User: How does this starting nanobody sit on its target, the bacterial large ribosomal subunit protein uL18?

Target: MSLIRKKAQKTQRRVFRVRGNQFSRCEKPRITVFRSLANIYAQIIDDSTQKTLVSFSSLNLEKVQGDKKEVAKLVGLQLGKLAVEKAIKEVFFDRGRYKYHGRVKALADGLREAGLNF

Starting design: QVQLQESGGGLVQPGGSLRLSCTASESLSSFLIVGWYRQISGKERELVARIYIYLPKTDYSDSVKGRFTITRDNTKNTVYLQMNSLKRGDTAVYYCNAIKFEGEKQLSIWGQGTQVTVSS

The predicted pose of the binder on its target:
Amino acid sequence: MSLIRKKAQKTQRRVFRVRGNQFSRCEKPRITVFRSLANIYAQIIDDSTQKTLVSFSSLNLEKVQGDKKEVAKLVGLQLGKLAVEKAIKEVFFDRGRYKYHGRVKALADGLREAGLNF
Amino acid sequence: QVQLQESGGGLVQPGGSLRLSCTASESLSSFLIVGWYRQISGKERELVARIYIYLPKTDYSDSVKGRFTITRDNTKNTVYLQMNSLKRGDTAVYYCNAIKFEGEKQLSIWGQGTQVTVSS
């Protein structure tokens, strides 16, 4: 990640001009995804505080049998339900280095089915 | 606080049929999986059949495949187990089970159990 955010905020424009304030109010919680060979993990992060708001992983699904895409969809569904319970509905889906298909797409489908918008 | 209400158990002859019902106190959409387990006397509780609420997927134990069918009626918050071609070995207490999450914690909710007795 670049130094540009810090630099742009740090330099001579720290005045009450506060367009950054309005922009940061619009910045949505971010969904991140991590895949291993056997598991998939996801969390929703508040970037302004660097804190995880909710998280869920395939390890939380005890005794669930299914292919990796089926499991990924359930992970997305449960993460999304957790988010909605905390009044988190508008998010940014950050697929990182993963392509938007397969398990990542299945997870996203589950998140949308639970009621998240992105 | 979720409750599962079971019905449909009873005495039946070999080759007969029964339909078990499991009615939940809340919408089936709040669950991940709903299914049936049974406990044969002297044995541990075992899976019979389960239906995934958000996947087009059902699981059956090998011992009941082709004879039992699990279905659901979302409007009645009810899951059914149709048991055909019953055998004496199907005699057991049948329990409805539902899986949901509160937070990250998986909760397993059980019904009271209903006796199925297959005897000639």

Expert: All structures and outcomes here are computed predictions, untested by experiment. With each chain numbered sequentially, CDR1 and CDR2 meet the target's helical surface from E70 to K81, and CDR2 also hydrogen-bonds to the loop backbone at K63 and Q65. CDR3 reaches the target's S55 and F56 strand and the N60 to E62 stretch.

User: In CDR3, F101 packs against target F56, N60, L61 and Q78, and E104 hydrogen-bonds to S55. After F101M+E104N, is binding more or less avid?

Expert: More avid, the predictions suggest, so this becomes the parent sequence. M101 keeps F56 and Q78, while N104 hydrogen-bonds to N60 and the S55 backbone. A flexible side chain and a short amide may fit better, though this variant cannot separate their effects.

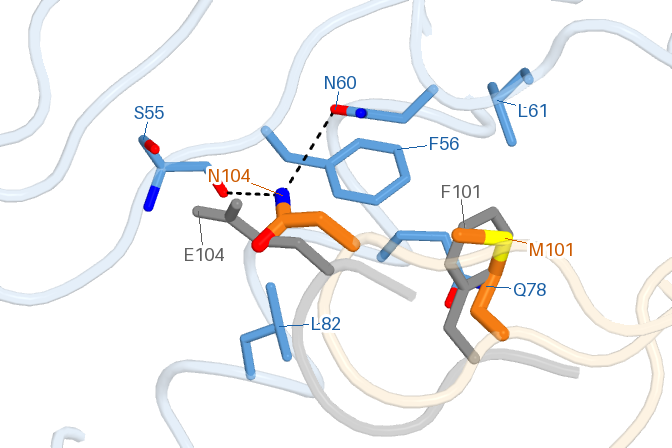
F101M+E104N near target S55, F56, N60 and Q78, with old side chains gray, new ones orange and target residues blue. Each close-up shows one of several predicted models, with close polar atoms joined by dashes; the text counts only contacts that most of the models share.

User: CDR1's L32 now rests against target Q78. Does L32Q improve on the parent sequence?

Expert: No, predicted binding declines sharply, and no reliable pose emerges. This position probably needs a nonpolar side chain.

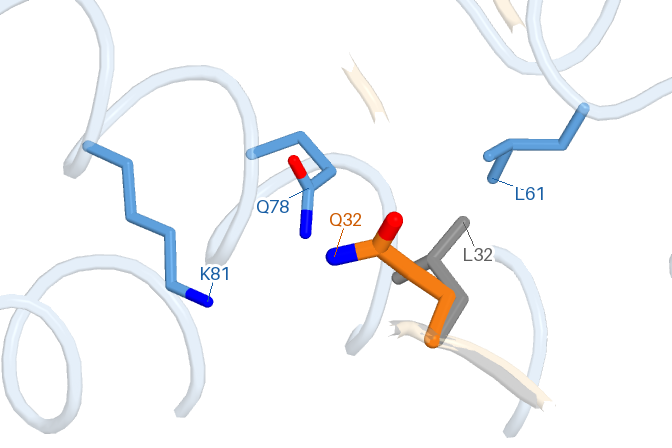
L32Q overlaid on the earlier pose, near target L61, Q78 and K81.

User: Would L32Y, at that same Q78 contact, bind less well?

Expert: Yes, less well in the prediction. Y32 packs against target L61, L74 and L77 and hydrogen-bonds to Q78, but binder S29 and N104 lose hydrogen bonds. The larger ring may displace the binder.

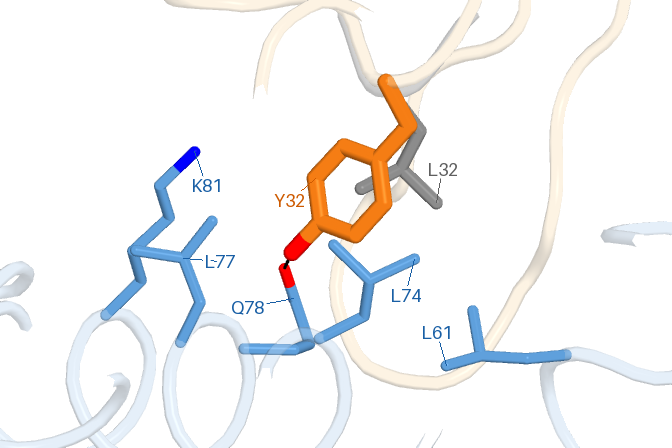
L32Y near target L61, L74, L77 and Q78.

User: CDR3's Q106 hydrogen-bonds to the target's E62 backbone and leans on K63. Would Q106S change binding?

Expert: Yes, it is expected to weaken. S106 hydrogen-bonds to K63 but loses the E62 backbone, probably because serine is too short.

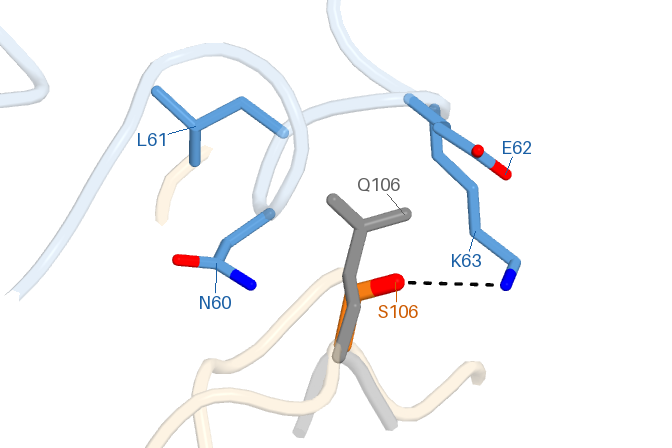
Q106S near target E62 and K63.

User: CDR2's K57 only grazes target Q65, G66 and E70. Is binding more or less avid after K57Y?

Expert: Less avid, as modelled. Y57 packs against G66 and hydrogen-bonds to E70 and the D67 backbone, so the contacts don't explain the decline. Losing positive charge near those acids might.

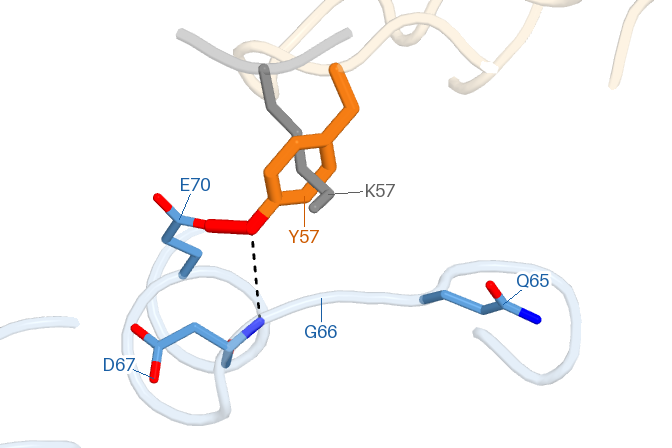
K57Y near target G66, D67 and E70.

User: CDR2's Y54 lies against target L77 and hydrogen-bonds to K81. Does Y54T improve binding?

Expert: No, predicted binding declines. T54 merely brushes L74 and L77, and binder S29 also loses its bond to K81. Threonine seems too short to bridge this helix surface.

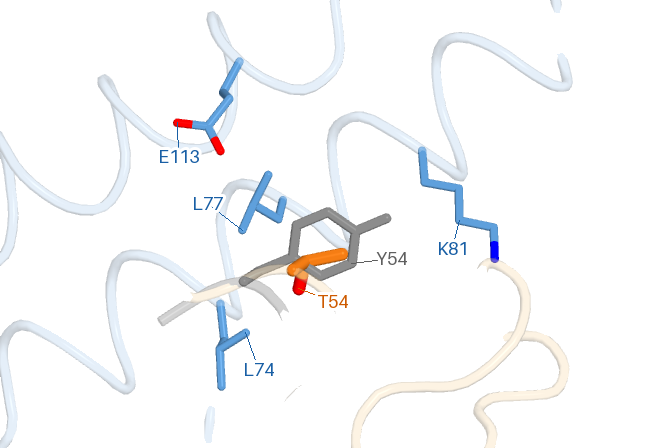
Y54T near target L74, L77 and K81.

User: Would Y54E, replacing the same tyrosine beside L77 and K81, bind less well?

Expert: No, it is predicted to bind better and becomes the parent sequence. E54 retains the L77 packing and forms a salt bridge with K81, which plausibly outweighs S29 losing its bond there. Binder L32 switches from Q78 to L74.

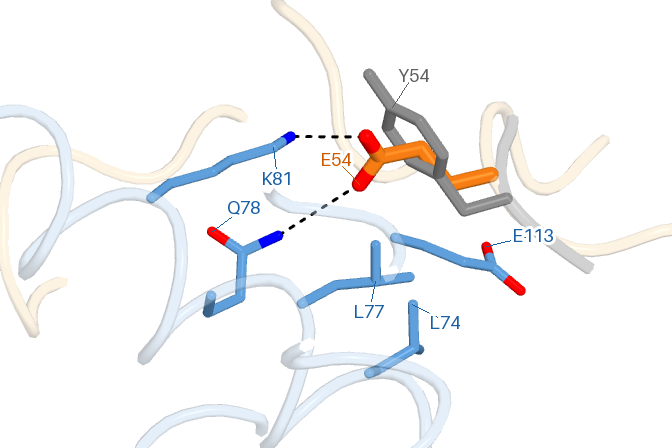
Y54E near target L77 and K81.

User: L32 now nestles against target V64 and L74. Would L32Y change binding in this setting?

Expert: Yes, computed binding is far weaker, with no dependable pose. Tyrosine again appears too bulky.

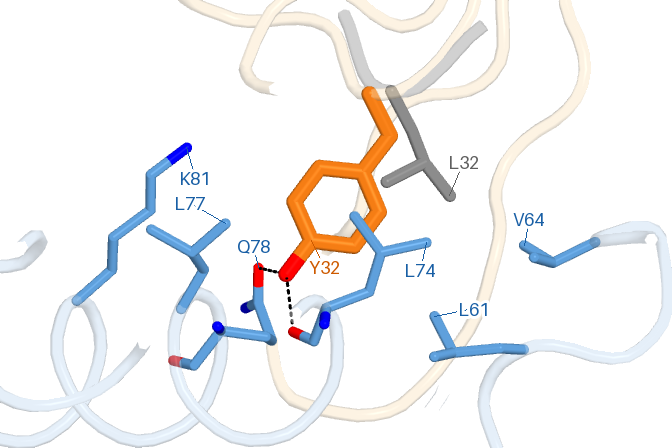
L32Y near target V64, L74 and L77.

User: CDR2's D59 hardly reaches target Q65, while Q106 packs against L61 and K63 and bonds to the E62 and K63 backbone. After D59W+Q106R, is binding more or less avid?

Expert: Much less avid in the prediction, which finds no convincing placement. Arginine may be repelled by K63, or tryptophan may crowd the loop; either could be responsible.

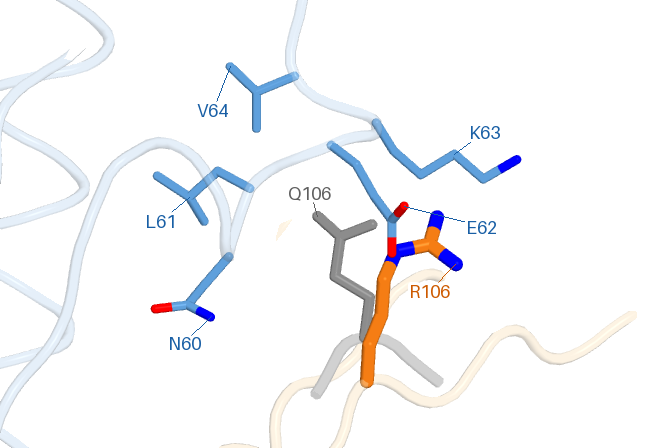
Q106R overlaid on the earlier pose, near target L61, E62 and K63.

User: K57 now forms a salt bridge with target E70 and bonds to the Q65 backbone, and CDR3's I99 packs against K63. Does K57R+I99P improve binding?

Expert: No, predicted binding falls steeply and the pose is uncertain. Proline could distort the base of CDR3, but arginine's share is unknown.

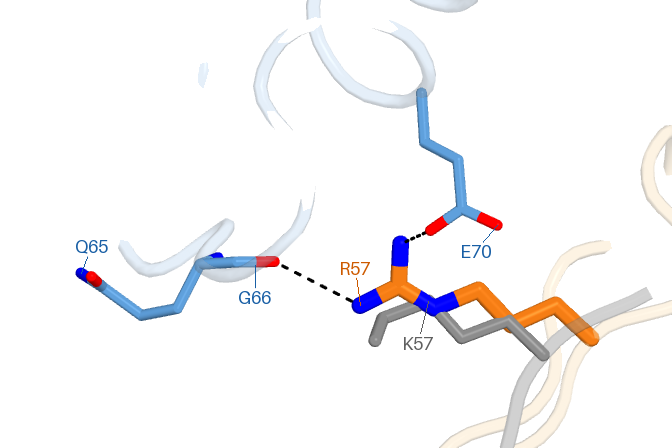
K57R near target Q65, G66 and E70.

User: CDR2's Y52 covers target V64 and hydrogen-bonds to the Q65 backbone. Would Y52N bind less well?

Expert: Yes, far less well, as computed. N52 scarcely reaches either residue, and binder K57 and Q106 each lose a hydrogen bond to the loop backbone. Tyrosine's ring and long reach probably steady this loop.

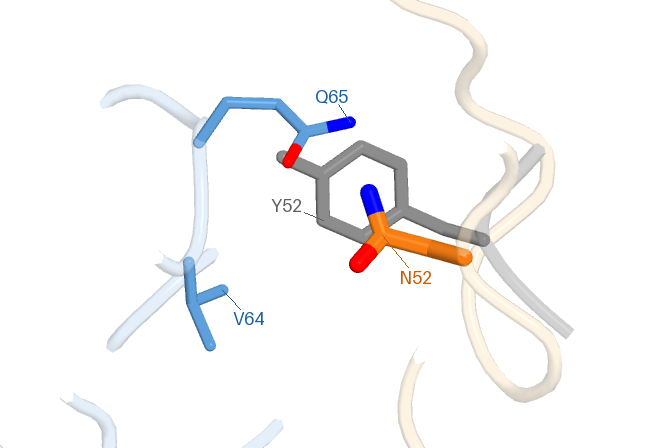
Y52N near target V64 and Q65.

User: Would Q106K alone, where glutamine holds target L61 through K63, change binding?

Expert: Yes, it is predicted to be much weaker, with no trustworthy pose. Lysine cannot accept hydrogen bonds through its side chain, and its charge may repel K63.

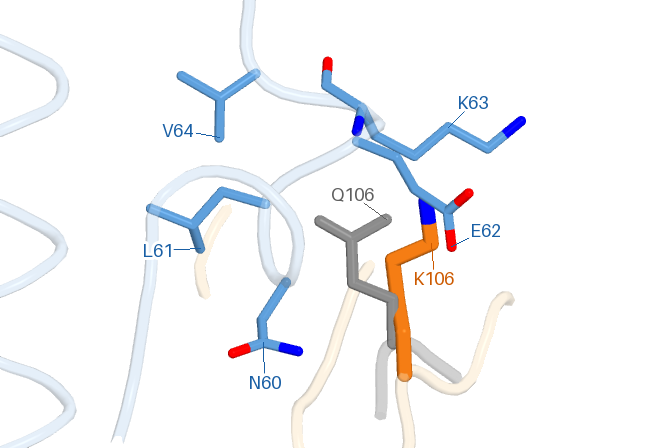
Q106K overlaid on the earlier pose, near target L61, E62 and K63.

User: With K57 on target Q65 and E70, and I99 on K63, is binding more or less avid after K57R+I99Y?

Expert: Far less avid, by prediction. Both new residues keep those contacts, but binder I33 loses V64 and N104 loosens on N60. Extra bulk may shift the fit, though neither substitution is isolated.

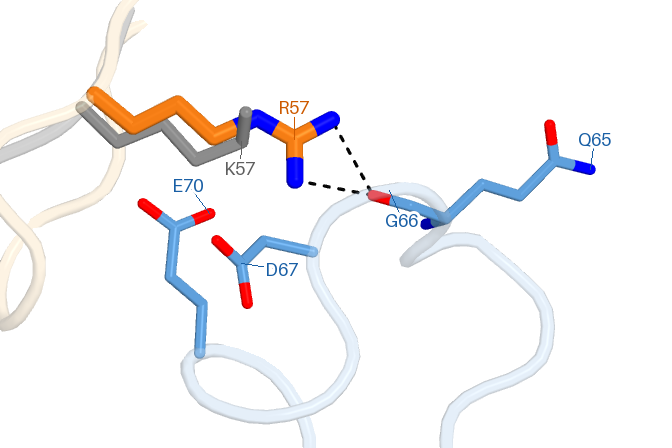
K57R near target Q65, D67 and E70.

User: Does Q106E, at the glutamine bonded to the target's E62 and K63 backbone, improve binding?

Expert: Yes, predicted binding improves, making this the parent sequence. E106 keeps those bonds and packs against L61, E62 and K63. Glutamate preserves glutamine's reach, and attraction to K63 may outweigh the like charge of nearby E62, although no salt bridge appears.

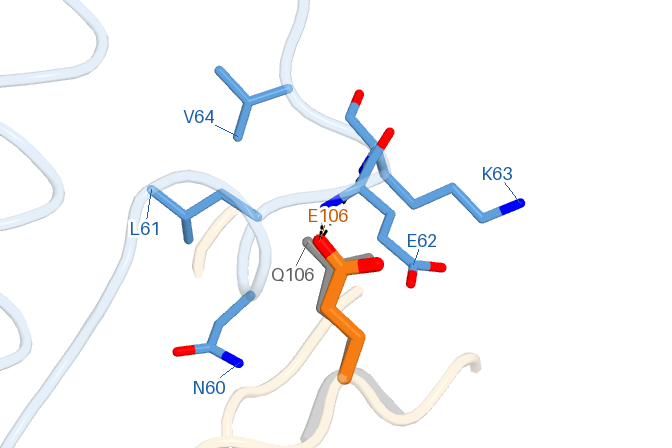
Q106E near target L61, E62 and K63.

User: L32 touches target V64 and L74, and M101 touches F56 and Q78. Would L32Y+M101F bind less well?

Expert: Yes, much less well in the prediction, with no credible pose. The rings may crowd the interface, consistent with the earlier L32Y variants.

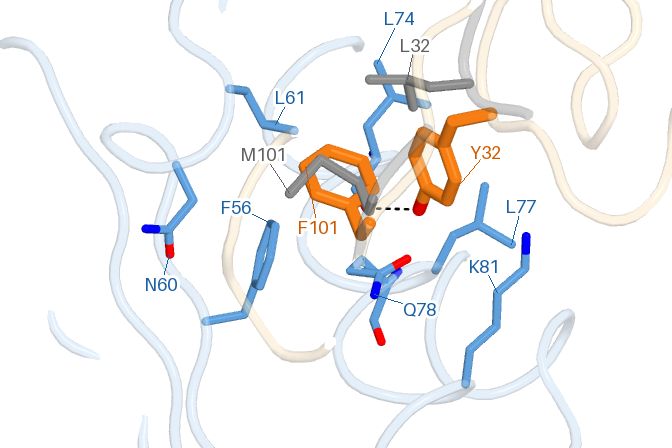
L32Y+M101F near target F56, L61, L74 and Q78.

User: Would M101F alone, at the F56 and Q78 contact, change binding?

Expert: Yes, modelled binding is far weaker. F101 packs against F56, N60 and L61 but leaves Q78, while binder I33, I99 and N104 lose contacts. Flexible methionine apparently accommodates its neighbours better than a rigid ring.

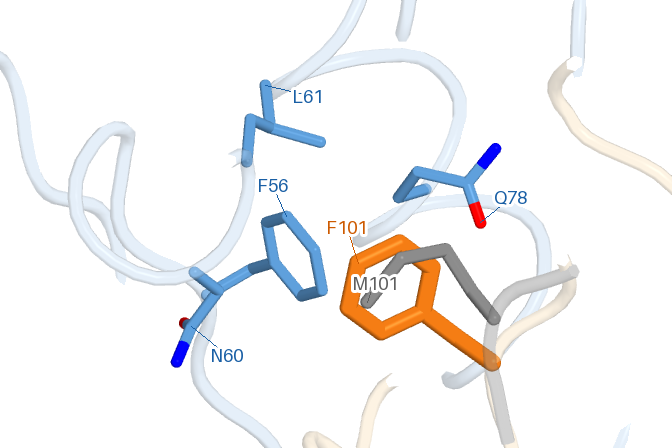
M101F near target F56, N60, L61 and Q78.

User: E54 packs against target L77 and pairs with K81, while CDR2's T58 has no lasting target contact. After E54Y+T58I, is binding more or less avid?

Expert: Much less avid, the predictions indicate. Y54 keeps L77, hydrogen-bonds to K81 and adds a backbone bond to K73, while I58 stays clear of the target. Binder R50, Y52 and E106 lose contacts. Giving up the salt bridge probably hurts, but T58I may contribute.

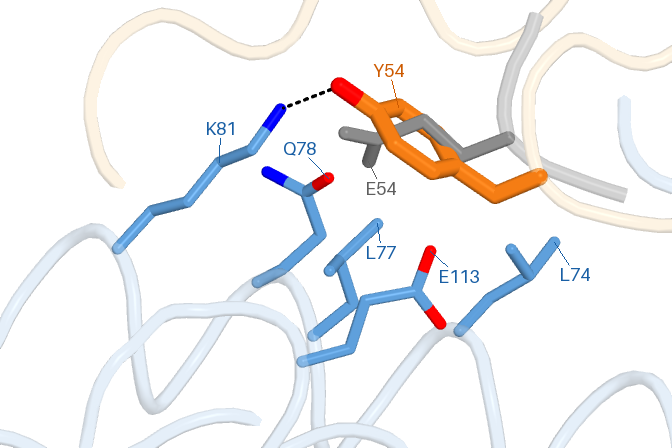
E54Y near target L77 and K81.

User: Which design comes out best overall?

Expert: The one carrying Y54E+F101M+E104N+Q106E. It is predicted to bind far better than the starting design, with moderate confidence in its interface.

Final design: QVQLQESGGGLVQPGGSLRLSCTASESLSSFLIVGWYRQISGKERELVARIYIELPKTDYSDSVKGRFTITRDNTKNTVYLQMNSLKRGDTAVYYCNAIKMEGNKELSIWGQGTQVTVSS

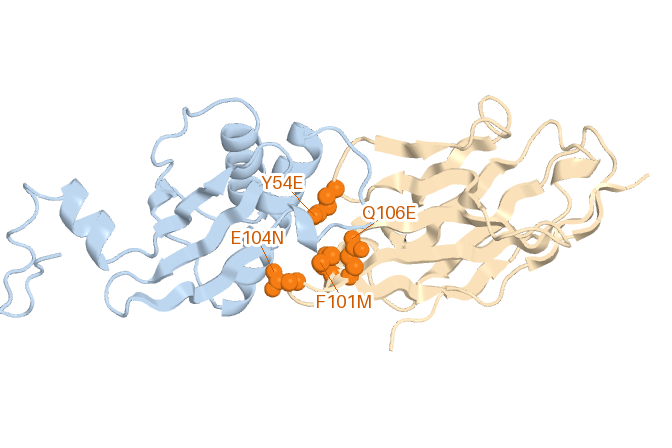
The final complex, with the target pale blue, the binder pale orange and side chains differing from the start as orange spheres.

User: What does this target want from a binder?

Expert: The predictions favor glutamates near its lysines: binder E54 paired with K81, and E106 reaching the backbone at E62 and K63. They favor leucine at 32 against V64 and L74, tyrosine at 52 across V64 and Q65, and flexible methionine at 101 against F56 and Q78. The best design also keeps K57 opposite E70, I99 against K63 and N104 bonded to S55 and N60, though their individual roles are less certain. Binder I33, R50 and L55 complete the interface but are never varied.

The predictions disfavor aromatic rings at 32, 57 and 101, glutamine at 32, short side chains at 52, 54 and 106, and positive charge at 106. Added local contacts can mislead here, especially when they cost hydrogen bonds elsewhere in the interface.